Variants of a minibinder against a bacterial TetR family transcriptional regulator

Target, the TetR family regulator: MLYAAEKLFAQHGYAGTSLRAVMAEADVDTGAIHYHFKNKLGLLKALFEERVQLVNAQREALLAQLEQCHANEPPSIEEVLRAFIAPALHAAYGSEESSFNRVAALCSVDPLKEVREVVFKAYDKTALRFALLLRRVTPHLSETEFQWRLECMYGAMMYIRSDNGRVSHMLNDKHRSDPVEKVIEQLIAFTAAGFAGSQMA

Starting binder: HPLTPKEEEKAYKRKRLTRQLKNLMIFFAYLMNLPIKKIKRLAASGTPDAKEGIENNIKGMEILAKAVEAAALDLIRKIKEVD

Predicted starting complex, target first:
């Protein structure tokens, strides 16, 4: 059930997926789905509740590890970014589970506020802990600079998670296959440079 | 003789959970390289502060190892429950 929903949400988006299409893909009776989920938003909530537990637990463990490793000195910007970015990309990149990364990216920018809020609320606890730690290691940024660079980090992370094929299309590089660790390190290097940069006019 | 829909669902669940466990172990290995590299750098520095830094990284590795153990045991339990 949740696998079929994830697949169709990744292929067609929230608006382009119907409960009937999910039931057909899962080969289940219509009564069974309506009994448990009532509507498409309920199905989306159940999907996020199932899929984010491991990522959130990994993020919490990595943030706790950083606080322990750096009791006497602050962590680097790269280390803080890795604790947040790596679990999200590693969980599903290059596998059947890569479709959940695509669902999360698509839903985070869905025109419907209630759809975006499913994504936001699923990650809020670990996202706040991350943002507070990242703020502590970027004292050179003004509040406005920090907020916009955080927006840029989310944009870059979610664009990669969407796996929309834009760069491969543009560069005609359809044979390139990178391990997820390389993708993670490239995103961390890019965003860390962005947070380390000081003072715009 | 093809699998029934119920048998296919069980096979899918087992395959997904087994893959999640494998990916957790690979990810744990990736994450452990970071504190190991820091320990090696600190040991090579020879400074008095290096000892405390090494101890802090070891404690951090213990936190991560406990979290991975808990996650792995939960996945193993779920695999046993599939039948």
């Amino acid at each position: 059930m949740l696998y079929a929903a994830e697949k169709l949400f990744a292929q067609h988006g929230y608006a382009g997926t119907s409960l009937r299409a999910v039931m057909a893909e899962a080969d289940v009776d219509t009564g069974a789905i309506h009994y448990h989920f009532k509507n498409k938003l309920g199905l989306l909530k159940a999907l996020f509740e199932e899929r984010v537990q491991l990522v959130n637990a990994q993020r919490e463990a990595l943030l706790a590890q950083l606080e322990q490793c750096h009791a006497n000195e602050p962590p680097s910007i790269e280390e803080v970014l890795r604790a947040f970015i790596a679990p999200a990309l590693h969980a599903a990149y290059g596998s059947e589970e890569s479709s959940f990364n695509r669902v999360a990216a698509l839903c985070s920018v869905d025109p419907l506020k209630e759809v975006r809020e499913v994504v936001f609320k699923a990650y809020d606890k670990t996202a706040l802990r991350f943002a507070l730690l990242l703020r502590r290691v970027t004292p050179h940024l003004s509040e406005t600079e920090f907020q916009w660079r955080l927006e840029c980090m989310y944009g870059a992370m979610m664009y990669i998670r969407s796996d929309n094929g834009r760069v491969s299309h543009m560069l005609n590089d359809k044979h390139r296959s990178d391990p997820v660790e390389k993708v993670i390190e490239q995103l961390i290097a890019f965003t860390a440079a962005g947070f380390a940069g000081s003072q715009m006019a | 003789h093809p699998l029934t829909p119920k048998e296919e669902e069980k096979a899918y669940k087992r395959k997904r959970l087994t893959r999640q466990l494998k990916n957790l172990m690979i990810f744990f290995a990736y994450l452990m390289n970071l504190p190991i590299k820091k320990i090696k750098r600190l040991a090579a520095s020879g400074t008095p502060d290096a000892k405390e830094g090494i101890e802090n990284n070891i404690k951090g590795m213990e936190i991560l190892a406990k979290a991975v153990e808990a996650a792995a045991l939960d996945l193993i339990r779920k695999i046993k429950e599939v039948d």

All structures and binding changes here were computed by a model, not measured.

The first design combined the binder mutations p.Phe27His and p.Leu34Trp in helix 1. Phe27 had rested against target Gln58, Ala86, Pro87 and His90, and Leu34 against target Arg82. The pair was predicted to impair binding relative to the start. No reliable pose emerged, so added polarity and added bulk both remained possible causes.

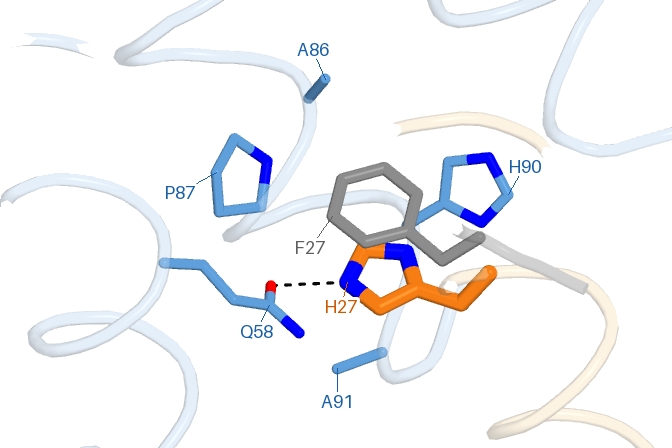
Binder p.Phe27His with target Gln58, Ala86, Pro87, His90 and Ala91 (old side chain gray, new orange, target residues blue). Throughout, dashed lines are the polar contacts of just the one model drawn; some don't hold up in repeat predictions, and the text doesn't count them.

Next, p.Leu24Val shortened a helix 1 leucine that grazed target Gln58. Predicted binding was about the same. Valine settled against target Leu54, suggesting that a smaller nonpolar group also fitted.

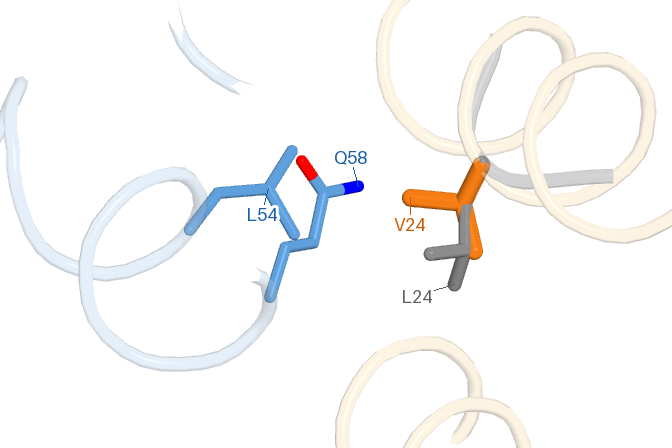
Binder p.Leu24Val with target Leu54 and Gln58.

The mutations p.Asn23Glu and p.Leu64Lys put a charge on each helix. Asn23 had brushed target His90, and Leu64 target Leu62 and Gln65. Together they were predicted to impair binding severely. The complex could not be modelled confidently; either charge may have been costly to bury away from water.

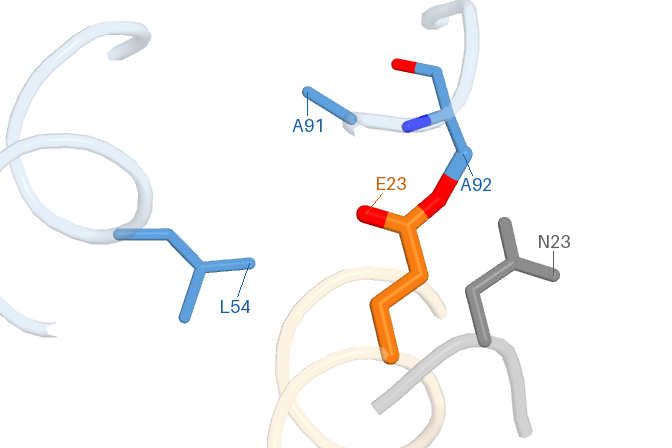
Binder p.Asn23Glu with target Leu54, Ala91 and Ala92.

Alone, p.Leu64Phe enlarged that helix 2 leucine beside target Leu62 and Gln65. It was predicted to impair binding and gave no dependable pose. Phenylalanine is also nonpolar, so the difficulty was probably its size or shape.

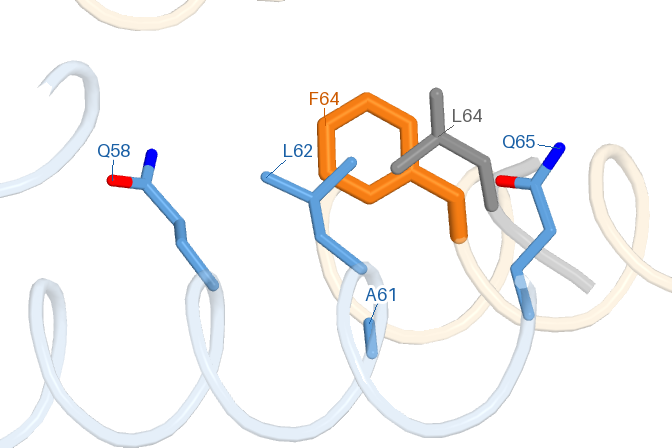
Binder p.Leu64Phe with target Gln58, Ala61, Leu62 and Gln65.

In helix 1, p.Gln20Glu replaced an amide lightly touching target Glu97 with an acid. Predicted binding hardly moved. Glutamate only skimmed target Arg51 and Leu54, apparently gaining little from the nearby positive charge.

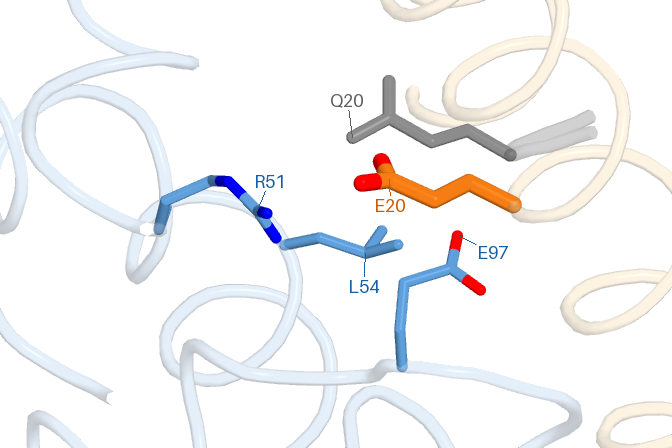
Binder p.Gln20Glu with target Arg51, Leu54 and Glu97.

In helix 2, p.Glu52Gln and p.Asn56Phe came together. Glu52 had hydrogen-bonded to target Asn72, and Asn56 had lain against target Cys69. The design was predicted to impair binding greatly, and its placement was uncertain. Lost charge or a bulky ring may have disturbed the fit where the target helix gives way to a loop.

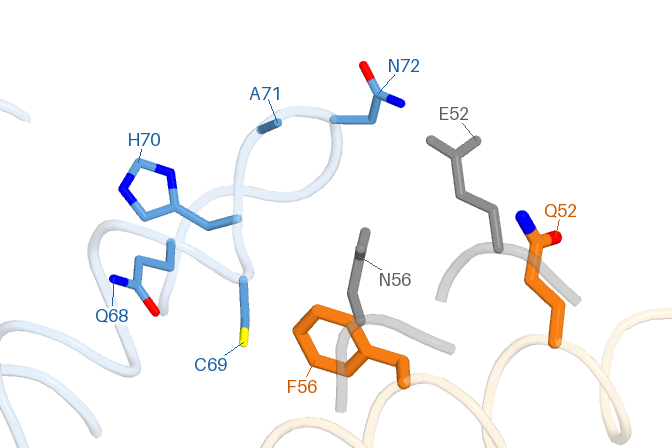
Binder p.Asn56Phe and p.Glu52Gln with target Gln68, Cys69, His70, Ala71 and Asn72.

Still on the starting sequence, p.Leu31Ser put a small polar residue in helix 1 where leucine had packed against target Leu62. This was predicted to improve binding, and the design became the current lead. Serine only grazed target Leu62 and Gln65. Elsewhere, binder Glu9 gained a hydrogen bond to the backbone of target Met1, and binder Gln20 and Ile26 met target Leu54 and His90, respectively. Binder Phe27 left target Ala86, Pro87 and His90. Removing bulk may have let the helix settle differently along its length.

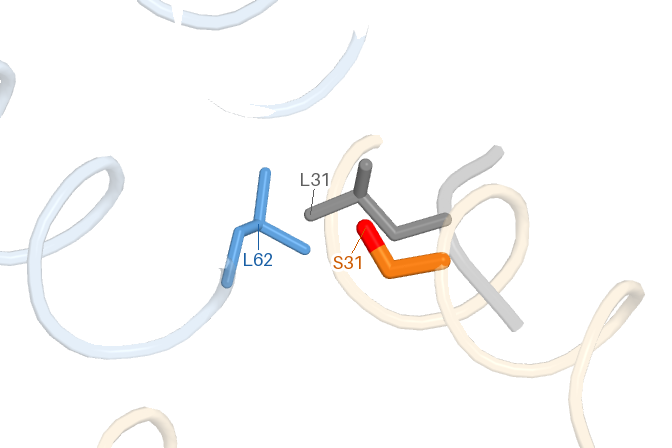
Binder p.Leu31Ser with target Leu62.

On that background, p.Lys15Arg changed a helix 1 lysine with no lasting target contact. Predicted binding stayed level. Arginine formed a salt bridge with target Glu96, perhaps worth little because water competes for both charges.

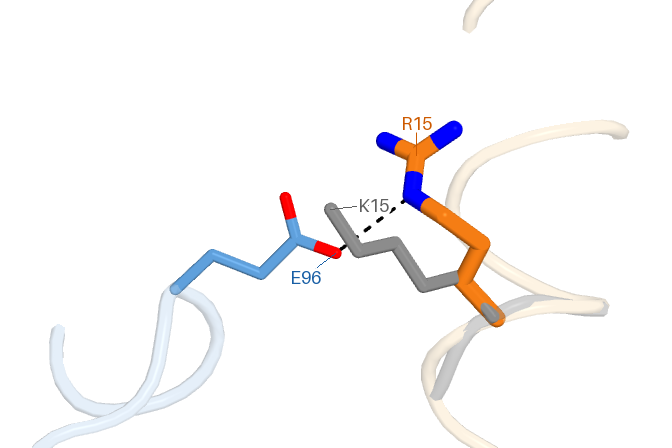
Binder p.Lys15Arg with target Glu96.

The next design paired p.Glu9Trp with p.Arg16Asn in helix 1. Glu9 had bonded to the backbone of target Met1 and leaned on target Tyr3. Arg16 had formed a salt bridge with target Glu6 and lain against the like-charged target Arg51. The pair was predicted to impair binding. Tryptophan found no stable partner, and asparagine scarcely reached target Tyr3, so losses at either position could have been responsible.

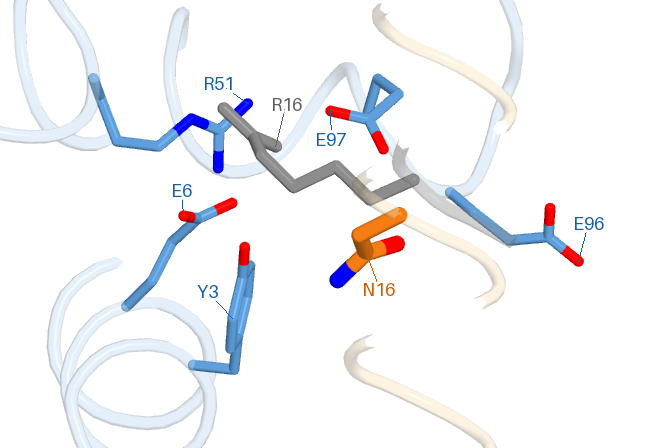
Binder p.Arg16Asn with target Tyr3, Glu6, Arg51, Glu96 and Glu97.

Also in helix 1, p.Arg14Lys accompanied p.Ile26Val. Arg14 had no regular target partner, while Ile26 had rested on target His90. Modelled binding was essentially unchanged. Neither new residue held a contact, suggesting that the packing on target His90 was dispensable.

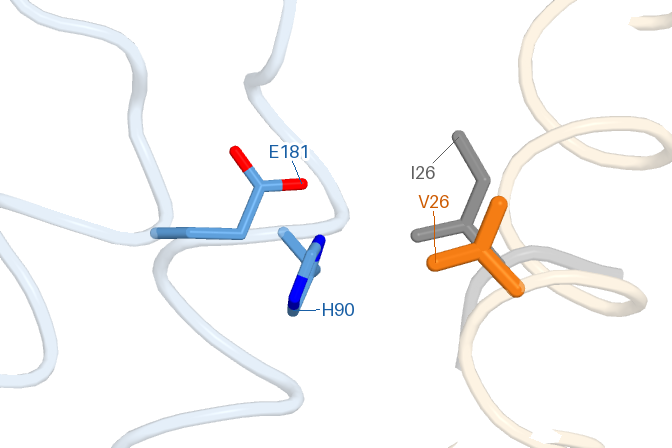
Binder p.Ile26Val with target His90 and Glu181.

With p.Leu24Lys, a charged residue replaced the leucine lightly touching target Leu54 and Gln58. This was predicted to impair binding sharply, and no trustworthy pose resulted. Since valine had been tolerated, the likely cost was confining a charge beside the target's leucine.

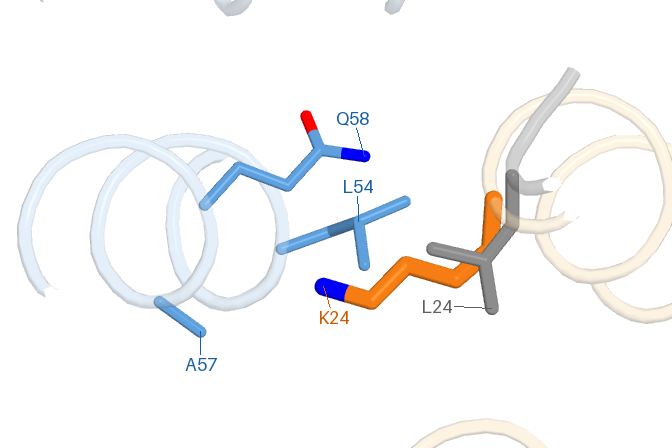
Binder p.Leu24Lys with target Leu54, Ala57 and Gln58.

Another helix 1 design joined p.Glu8Met to p.Leu24Phe. Glu8 had packed against and hydrogen-bonded to target Tyr3, and Leu24 had skimmed target Leu54 and Gln58. The combination was predicted to impair binding. Methionine kept no steady contact, while phenylalanine pressed against target Leu54 and Gln58. Binder Phe27 regained its earlier partners, but binder Gln20, Ile26 and Lys38 lost target Leu54, His90 and His70, respectively. Either the missing bond to target Tyr3 or a shift forced by the ring could explain the result.

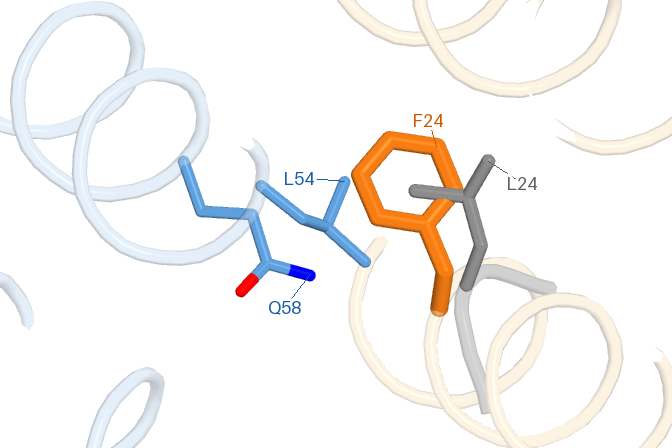
Binder p.Leu24Phe with target Leu54 and Gln58.

The mutation p.Arg16Tyr exchanged the arginine contacting target Glu6 and Arg51 for an aromatic residue. Predicted binding was comparable to that of the current lead. Tyrosine stayed against target Arg51, and relief from charge repulsion may have offset the lost salt bridge. Asparagine had not preserved this packing.

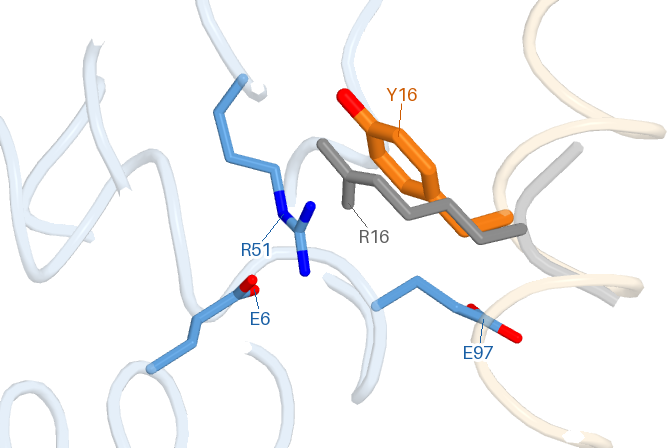
Binder p.Arg16Tyr with target Glu6, Arg51 and Glu97.

Near the end of helix 2, p.Lys78Arg altered a lysine that just reached target Gln53. It made little difference to predicted binding. Arginine formed a salt bridge with target Glu50 while binder Ile26 slipped off target His90; again, an added ion pair brought no clear benefit.

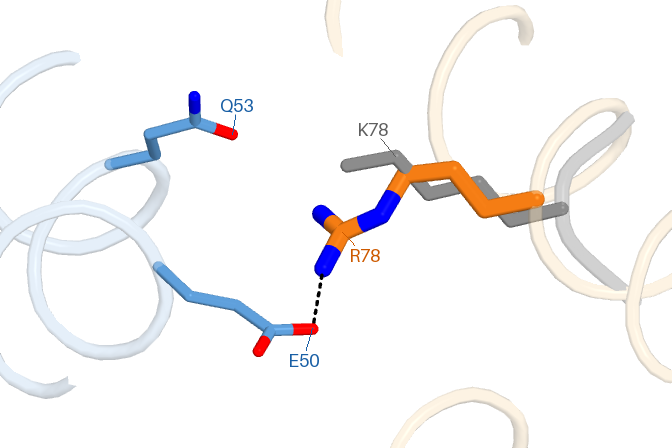
Binder p.Lys78Arg with target Glu50 and Gln53.

Then p.Gln20Glu returned, alongside p.Ala71Met in helix 2. Gln20 had packed against target Leu54, which Ala71 only grazed. The design was predicted to improve binding and became the current lead, adding both mutations to p.Leu31Ser. Glutamate stayed on target Leu54, and methionine spread across target Leu54, Ala57 and Gln58. Its flexible nonpolar chain probably filled space that alanine left open. The neutral result for p.Gln20Glu alone supported this reading, though it came from a different background.

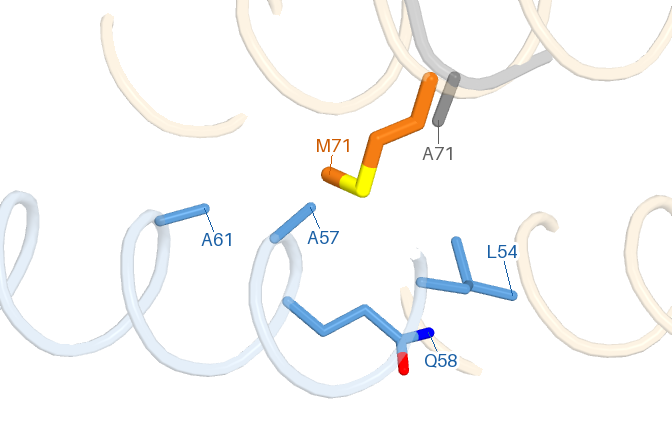
Binder p.Ala71Met with target Leu54, Ala57, Gln58 and Ala61.

In helix 1, p.Pro35Thr replaced a proline in faint contact with target Gln65. Computed binding remained much the same. Threonine hydrogen-bonded to that glutamine, possibly just replacing bonds to water.

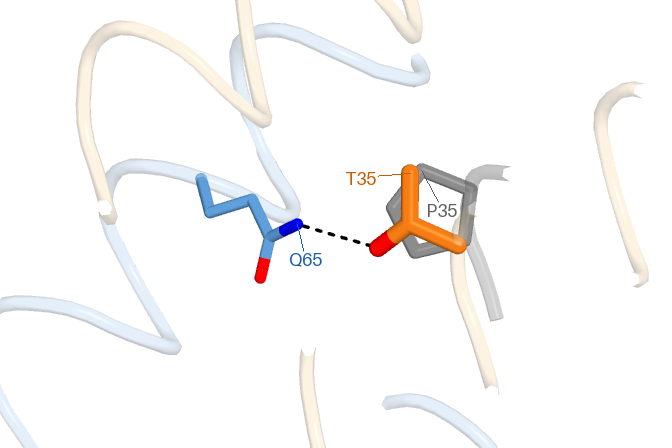
Binder p.Pro35Thr with target Gln65.

The mutation p.Ile26Pro changed a helix 1 isoleucine that by now only brushed target Glu181. It was predicted to improve binding and was carried into the current lead. Proline made no persistent contact, and binder Tyr12, Arg19 and Tyr30 lost interactions with target Glu97, Glu96 and Glu181, respectively. The contacts did not explain the gain, although proline can bend a helix and might have altered its fit.

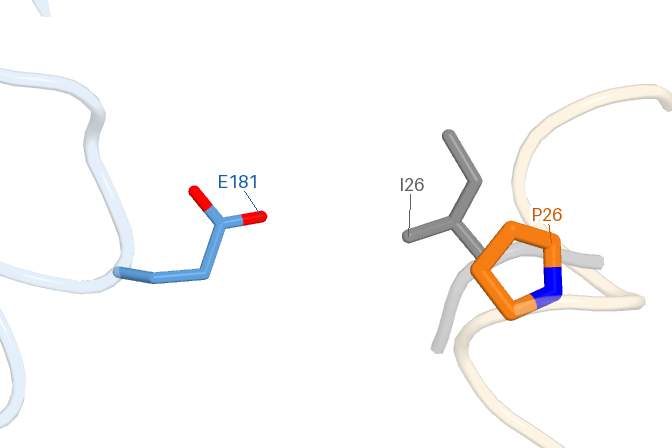
Binder p.Ile26Pro with target Glu181.

In helix 2, p.Gly53Lys was combined with p.Met61Gly. Gly53 had no consistent target contact, and Met61 had scarcely touched target Gln65. Predicted binding showed no clear change. Lysine formed a salt bridge with target Glu73, and the new glycine remained near target Gln65. The mutations may each have mattered little, or their effects may have cancelled.

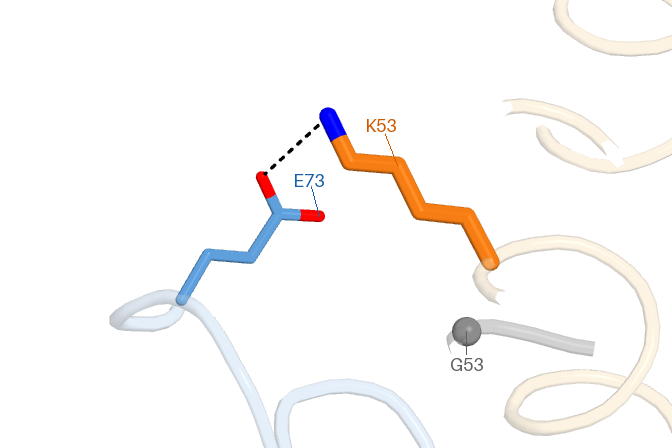
Binder p.Gly53Lys with target Glu73.

The best design overall carried p.Gln20Glu, p.Ile26Pro, p.Leu31Ser and p.Ala71Met, which together were predicted to improve binding greatly over the start.

Its sequence: HPLTPKEEEKAYKRKRLTRELKNLMPFFAYSMNLPIKKIKRLAASGTPDAKEGIENNIKGMEILAKAVEAMALDLIRKIKEVD

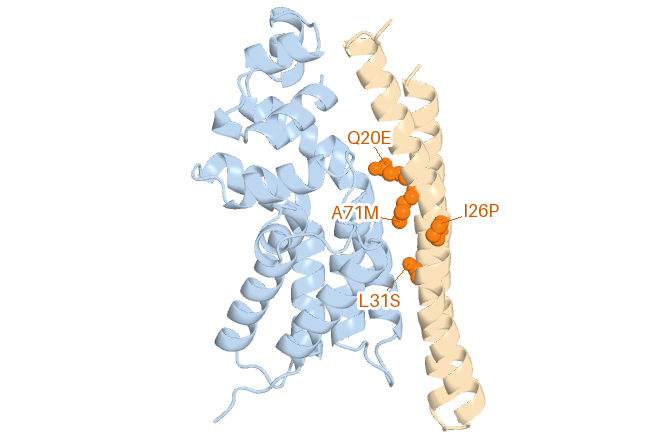
The whole final complex, with the target pale blue, the binder pale orange and side chains differing from the start as orange spheres.

The predictions favored covering the target helix from Leu54 to Gln68 with mostly nonpolar side chains. In the confidently modelled final complex, these included binder Met71, Phe27, Leu64 and Ile63, with binder Glu20 also against target Leu54. Polar contacts flanked them: binder Glu9 held the target's amino-terminal backbone, binder Tyr30 bonded to target Arg82 and Glu185, and binder Lys13, Lys15, Arg16, Arg19, Lys38 and Arg41 paired with target glutamates.

On the binder, the predictions favored a long nonpolar side chain at 71, modest aliphatic ones at 24 and 64, a small serine at 31 and, for unclear reasons, proline at 26. Position 16 accepted arginine or tyrosine, and extra salt bridges offered little. The predictions argued against lysine at 24 and phenylalanine at 64. Less certainly, because these mutations came in pairs, they discouraged charges at 23 and 64, a ring at 24, asparagine at 16, and the replacements tried for Glu8, Glu9, Phe27, Leu34, Glu52 and Asn56.